Editing a Helical Minibinder Against a Plasmid Mobilization Protein

The binder covers a long, mostly helical surface of a bacterial plasmid mobilization protein, where nonpolar and aromatic side chains lie among lysines, arginines and asparagines. All structures here are modelled, and each verdict on binding is a prediction from those models, not a measurement.

Target: RKERKQISFRVNESEYEKLKQSAETLHMSVPAFVKKKAQGSRLVAPKFDKDKQQSIVKELSSLGNIVNQVAKYYNKRYKEGRNPRIMDLNRNLTQIREILNDIWQQLK

Starting binder, 80 residues: DEDEDEDEDEEEELLLELLREGFHDMMEDADDGLDIVEDYLENGDDDDDDEEMFAEAIELLQRRHDKIAARFEELLDRQQ

This is the structural model for those sequences.
């Protein structure tokens, strides 16, 4: 499904700089930030107790380690013209998927 | 300066929404990578196309993780 409608409007310089700074703080483009804001977030950010914070930080660190190891290993084999070990890729992608689901369930 | 308390509350809520979307998108990308692996194991497809698709999928996962980690750290900083 493609987005087919465009909305355009003008802002003054002060308004644009405020939108730009807010978007940059959230690591978004300005159009994406404006669209999200106009849609009205209904979510209340949960406060995470220390146990949950530690759990999610640990899982994110594990996720990053696996993703970086897969990227380094695959890029080396690809540049050398060697096939990756498919069962290692399958195992790592499965671990990535499971870690993501665990974090997703904690953020839900 | 702006009223930081209300602006920070809205940004905190948006960070959480972006994190939920980011994890969901990354789960879909990991599933796409697993589909490529399954096709490779069943069909023994042409190495050139599969390898490029693997490299792109892995690079996307790496970029999504970096962004997710940065946003989660920012969310925790705001809640302290």

The binder meets this surface mainly through its second and third helices. Each variant is compared with the template, the best design so far. Edited residues belong to the binder, and the partners they contact belong to the target.

The variant p.Ile58Thr/p.Gln79Leu is computed to be strongly unfavorable. In the template's third helix, Ile58 rests against target Val70, Ala71 and Tyr74, and Gln79 hydrogen-bonds to the Pro46 backbone. The variant has no reliable placement. Polar threonine may suit that nonpolar patch poorly, but the edits are not separated.

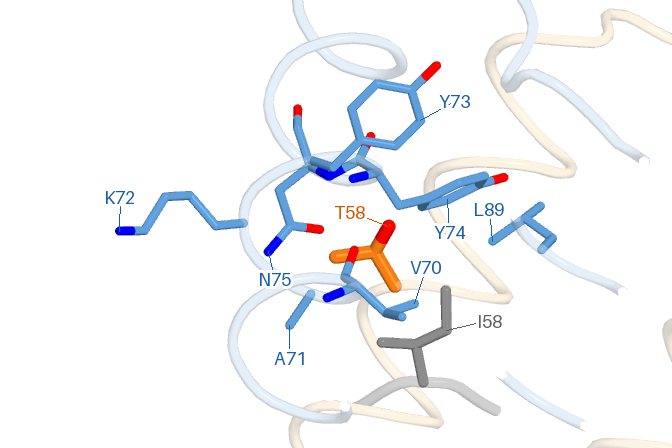
p.Ile58Thr overlaid on the template pose near target Val70, Ala71 and Tyr74, with the old side chain gray, the new one orange and target residues blue. Each close-up shows one of several predicted models, with close polar atoms joined by dashes; the text counts only contacts that most of the models share.

With p.Leu14Tyr/p.Met26Trp, the modelled interaction gets much weaker and the pose becomes uncertain. In the second helix, Leu14 contacts target Leu26, Phe33 and Lys36, while Met26 fits against Leu63 and Leu100. Either bulky ring could crowd its site.

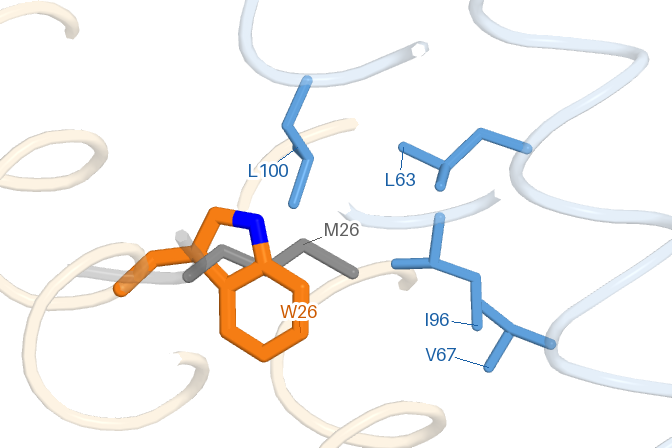
p.Met26Trp overlaid on the template pose near target Leu63 and Leu100.

The edit p.Arg20Ile is computed to be favorable and becomes the template. In the second helix, Arg20 touches target Trp104 and Leu107 and hydrogen-bonds to the Leu107 backbone. Isoleucine keeps only Trp104, and binder Met27 loses Asn101. A compact nonpolar group probably suits this hydrophobic patch better than a flexible charged one, even at the cost of a hydrogen bond.

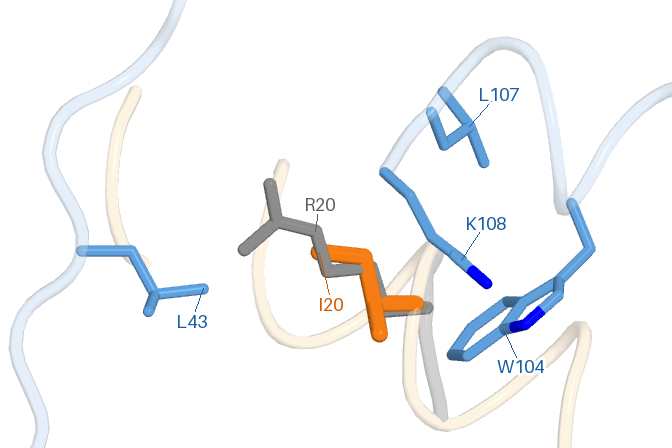
p.Arg20Ile beside target Trp104 and Leu107.

For p.Glu17Ser/p.Leu34Thr, the computed result is very unfavorable, with no dependable pose. Glu17 forms a salt bridge with target Lys36 and a hydrogen bond with Ser41, and Leu34, farther along the second helix, lies against Asn90 and Leu93. Losing either the charge or the nonpolar bulk could be responsible.

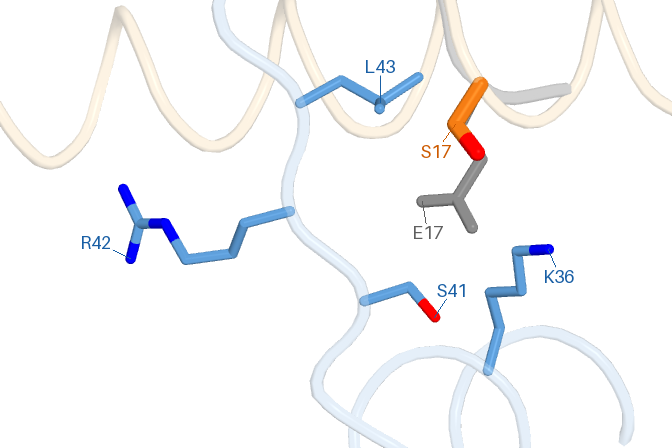
p.Glu17Ser overlaid on the template pose near target Lys36 and Ser41.

The pair p.Ala70Ile/p.Phe72Ile makes the modelled interaction far weaker, leaving its geometry unresolved. On the third helix, Ala70 sits against target His27, and Phe72 covers Ile56, Val57 and Leu60. Isoleucine may be too large for the first site or too small for the second.

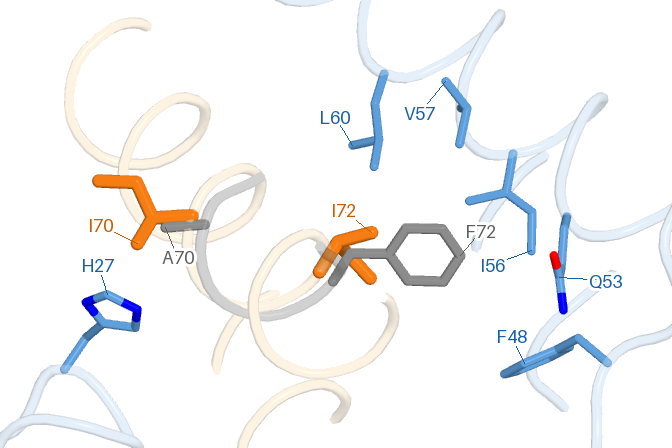
p.Phe72Ile and p.Ala70Ile overlaid on the template pose near target His27, Ile56, Val57 and Leu60.

Next, p.Asp31Trp/p.Leu76Ala is computed to be highly unfavorable. Asp31 in the second helix forms a salt bridge with target Arg97, and Leu76 in the third touches Gln53. Tryptophan cannot supply that charge and alanine has less reach, but without a trustworthy pose the blame cannot be divided.

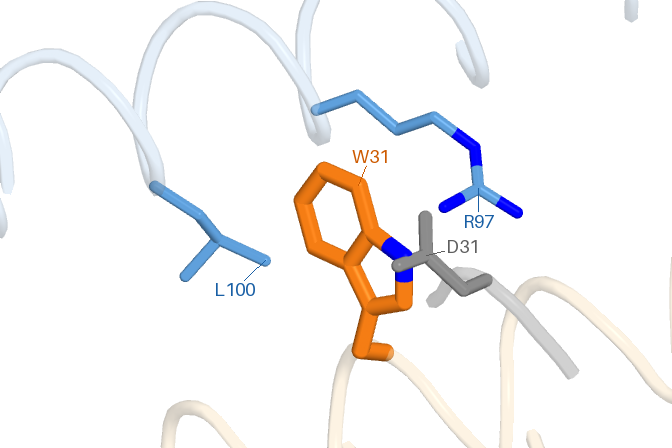
p.Asp31Trp beside target Arg97 and Leu100.

The modelled interaction gets stronger with p.Glu10Leu/p.Leu14Glu, which is carried forward. Glu10, in the loop before the second helix, gives up a salt bridge with target Lys37, and leucine finds no steady partner. Position 14 trades contact with target Leu26 for a glancing approach to Lys37. Nearby, binder Glu12 gains a hydrogen bond to the Ala45 backbone and Glu13 replaces Leu15 against target Leu26, while binder Glu17 loses Lys36. The gain may come from this segment resettling, and neither edit can claim it alone.

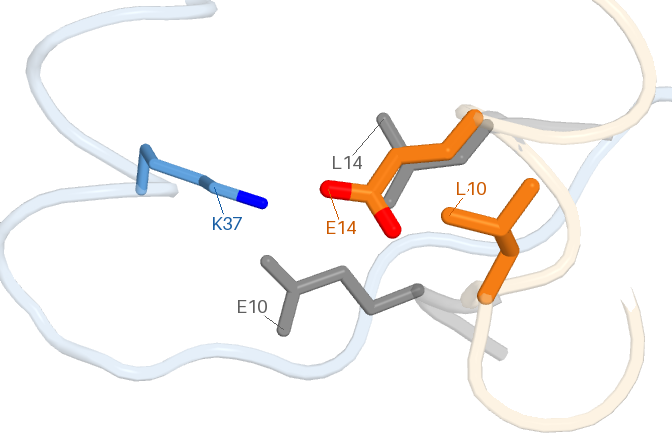
p.Leu14Glu and p.Glu10Leu near target Lys37, with the old binder overlaid on the new pose.

In p.Leu34Asn/p.Gln62Leu, predicted binding is much weaker and no convincing pose emerges. Leu34 contacts target Asn90 and Leu93, while Gln62 in the third helix touches Val67 and hydrogen-bonds to Asn68. Asparagine offers less nonpolar surface and leucine cannot make that bond, so either edit could mismatch its site.

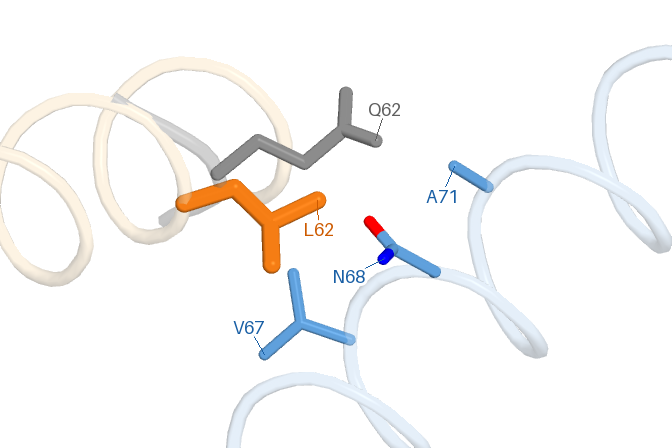
p.Gln62Leu overlaid on the template pose near target Val67 and Asn68.

The variant p.His24Glu/p.Ala30Val is computed to be about neutral, and the template stays. In the second helix, Glu24 keeps histidine's contact with target Trp104 and adds a hydrogen bond, while Val30 keeps Arg97 and reaches Leu93. Binder Glu12 and Glu13 lose their recently gained contacts, which may offset these additions.

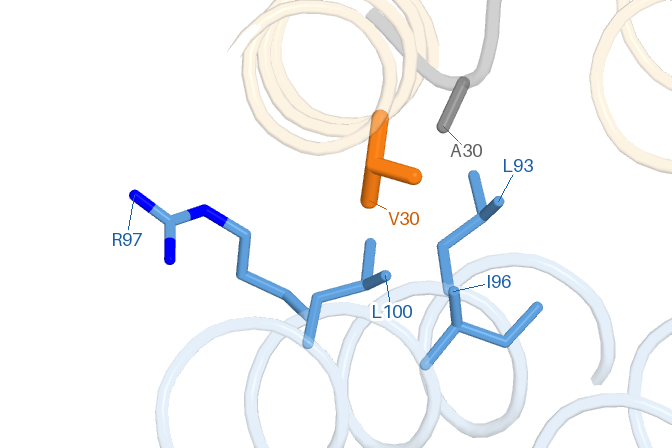
p.Ala30Val beside target Leu93 and Arg97.

Combining p.Leu16Gln/p.Ile58Tyr proves strongly unfavorable in the computation. Position 16, early in the second helix, exchanges target Thr25 and Ala45 for Phe48. Tyr58 keeps Val70 and Tyr74, loses Ala71, reaches Leu89 and Leu93, and hydrogen-bonds to the Leu89 backbone. Elsewhere, binder Phe23 loses Leu100, and Glu12 and Glu13 lose contacts. The larger ring may displace the binder, or glutamine may be too polar for its site.

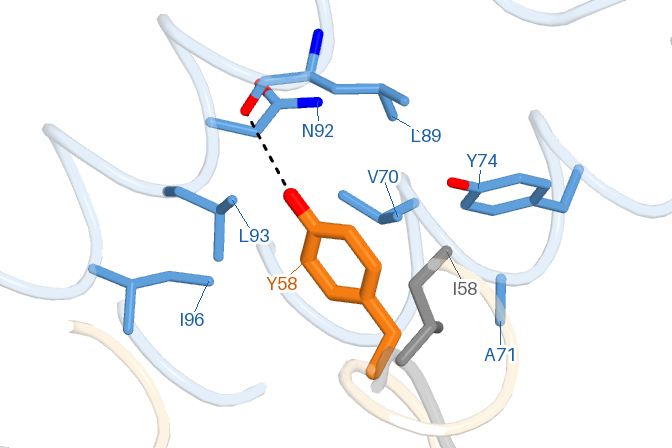
p.Ile58Tyr among target Val70, Tyr74, Leu89 and Leu93.

With p.Asp7Ile, the modelled interaction is essentially unchanged, and the edit is not kept. Neither side chain at this first-helix position makes steady contact with the target, which fits the neutral result.

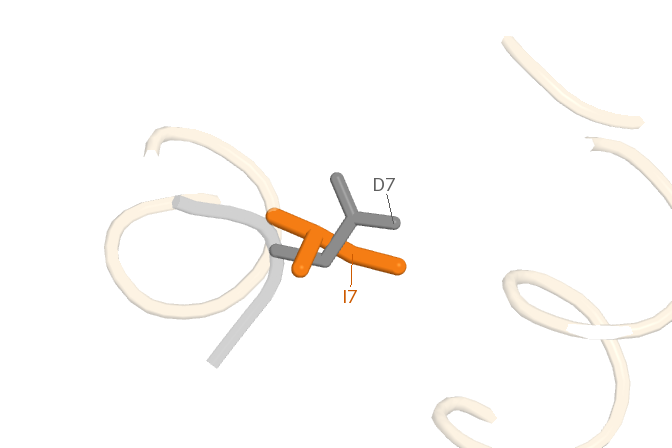
p.Asp7Ile, with no target residue close enough to be drawn.

The variant p.Leu34Ser/p.Leu61Tyr is computed to be very unfavorable and cannot be placed reliably. Serine removes most of the side chain facing target Asn90 and Leu93. Tyrosine adds bulk in the third helix, where Leu61 only grazes Val67, Leu93 and Ile96. Every polar replacement of Leu34 so far accompanies a large predicted loss, though always alongside another edit.

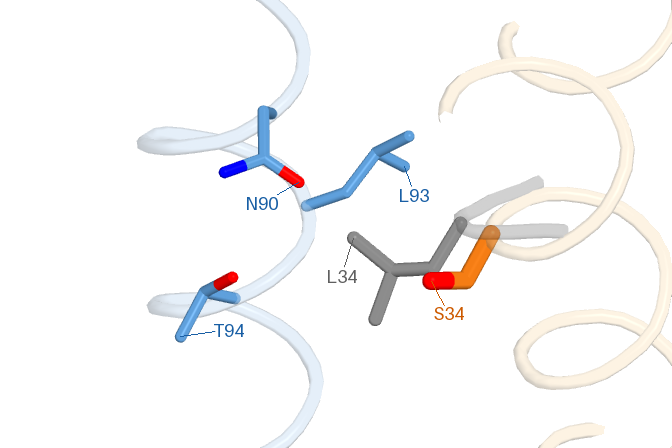
p.Leu34Ser overlaid on the template pose near target Asn90 and Leu93.

The pair p.Tyr40Ile/p.Gln79Leu strengthens the modelled interaction and becomes the template. Ile40, late in the second helix, keeps tyrosine's contact with target Ile86. Position 79 trades hydrogen bonds with Pro46, Lys47 and Phe48 for nonpolar contact with Val44, Ala45 and Phe48. Binder Leu16 shifts from Ala45 to Phe48 and Leu107, and Glu17 gains a hydrogen bond to Gln21. A hydrophobic cluster around target Phe48 plausibly helps, although neither edit is isolated. Leu79 fitting here also casts suspicion on its earlier companion, p.Ile58Thr.

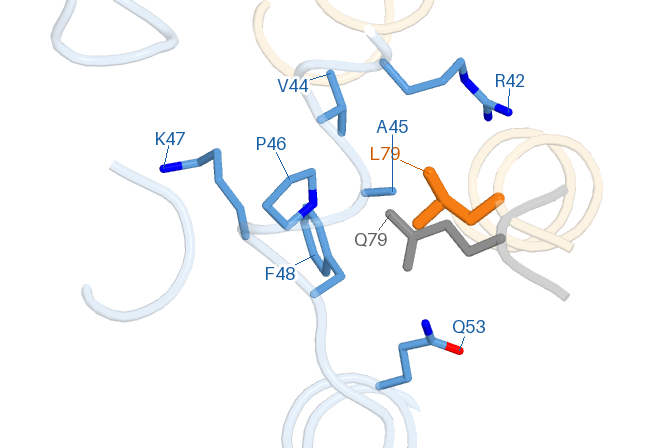
p.Gln79Leu beside target Val44, Ala45 and Phe48.

For p.Glu17Ser/p.Phe54Ser, the modelled interaction gets far weaker and loses its defined pose. Glu17 now contacts target Gln21 and Thr25, and Phe54 in the third helix lies among Tyr74, Leu89 and Leu93. Serine probably leaves that hydrophobic site unfilled, but the shortened residue 17 may also contribute.

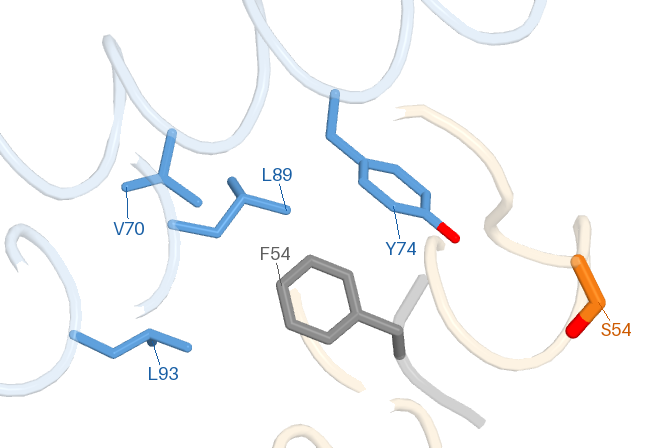
p.Phe54Ser overlaid on the template pose near target Tyr74, Leu89 and Leu93.

The computation finds p.Asp1Ser/p.Asp9Asn strongly unfavorable, with no credible placement. Neither Asp1 at the chain's start nor Asp9 in the first helix has a steady target partner, so the contacts do not explain the result.

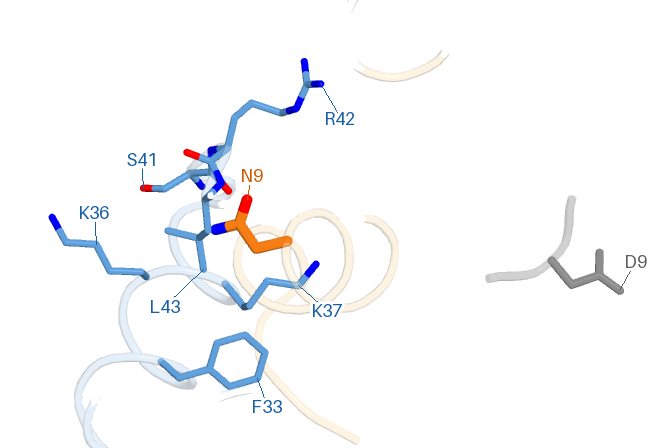
p.Asp9Asn overlaid on the template pose near target Lys36, Lys37 and Arg42.

With p.Asp1Ser/p.Ile20Arg, the modelled interaction is much weaker. Position 1 stays out of contact. Ile20 now rests against target Leu107 and Lys108, whereas arginine keeps Leu107 and hydrogen-bonds to its backbone. Binder Glu11 and Glu12 lose salt bridges with Lys37 and Arg42. The result agrees with the earlier preference for isoleucine, though Ser1 may share the blame.

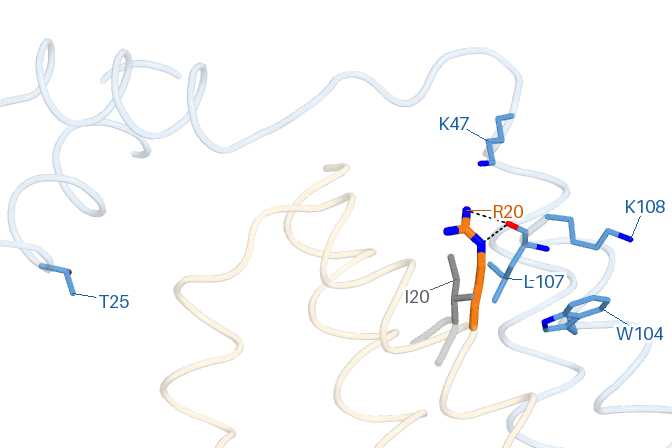
p.Ile20Arg beside target Trp104, Leu107 and Lys108.

The variant p.Phe23Val/p.Leu61Ser is computed to be highly unfavorable, and its pose is indeterminate. Phe23 in the second helix nestles among target Leu60, Leu100, Ile103, Trp104 and Leu107, a pocket valine probably cannot fill. Leu61 only brushes Val67 and Leu93, but it might support the binder's own fold.

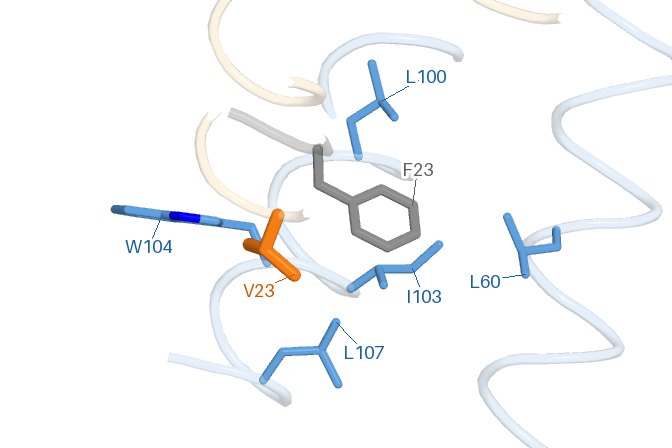
p.Phe23Val overlaid on the template pose among target Leu60, Leu100, Ile103, Trp104 and Leu107.

On its own, p.Asp9Asn makes the modelled interaction far weaker, again without a reliable pose. This edit could therefore account for the loss seen when it accompanies p.Asp1Ser. Asp9 has no steady contact to explain this, although its charge might attract the basic target from a distance or stabilize the binder.

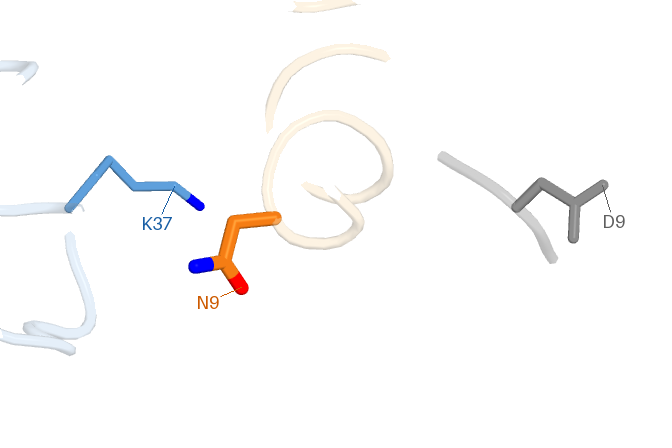
p.Asp9Asn overlaid on the template pose near target Lys37.

The best design carries p.Glu10Leu/p.Leu14Glu/p.Arg20Ile/p.Tyr40Ile/p.Gln79Leu. Its interface is modelled with confidence, and its predicted binding is much stronger than that of the starting binder.

Final binder: DEDEDEDEDLEEEELLELLIEGFHDMMEDADDGLDIVEDILENGDDDDDDEEMFAEAIELLQRRHDKIAARFEELLDRLQ

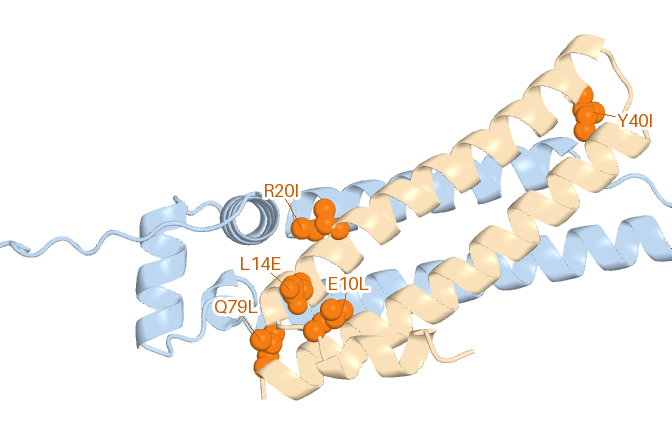
The whole final complex, with the target pale blue, the binder pale orange and side chains that differ from the start as orange spheres.

Against this target, the predictions favor a hydrophobic strip along the binder's second and third helices. Aromatic Phe23 fills the pocket around target Leu100 and Trp104, Phe54 meets Tyr74 and Leu89, and Phe72 covers Ile56 and Leu60. Medium-sized nonpolar side chains suit binder positions 20, 26, 34, 58 and 79, with the clearest evidence for isoleucine over arginine at 20. Polar partners complete the modelled interface: binder Asp31 pairs with target Arg97, Gln62 with Asn68, and Glu11 to Glu13 with Lys37 and Arg42.

The predictions argue against shrinking the phenylalanines, making position 34 polar, adding bulky rings at 26 or 58, or shortening Glu17, although these cautions all rest on paired edits. They also favor keeping Asp9 despite its lack of contacts, and they give no reason to assume that an extra hydrogen bond improves a design.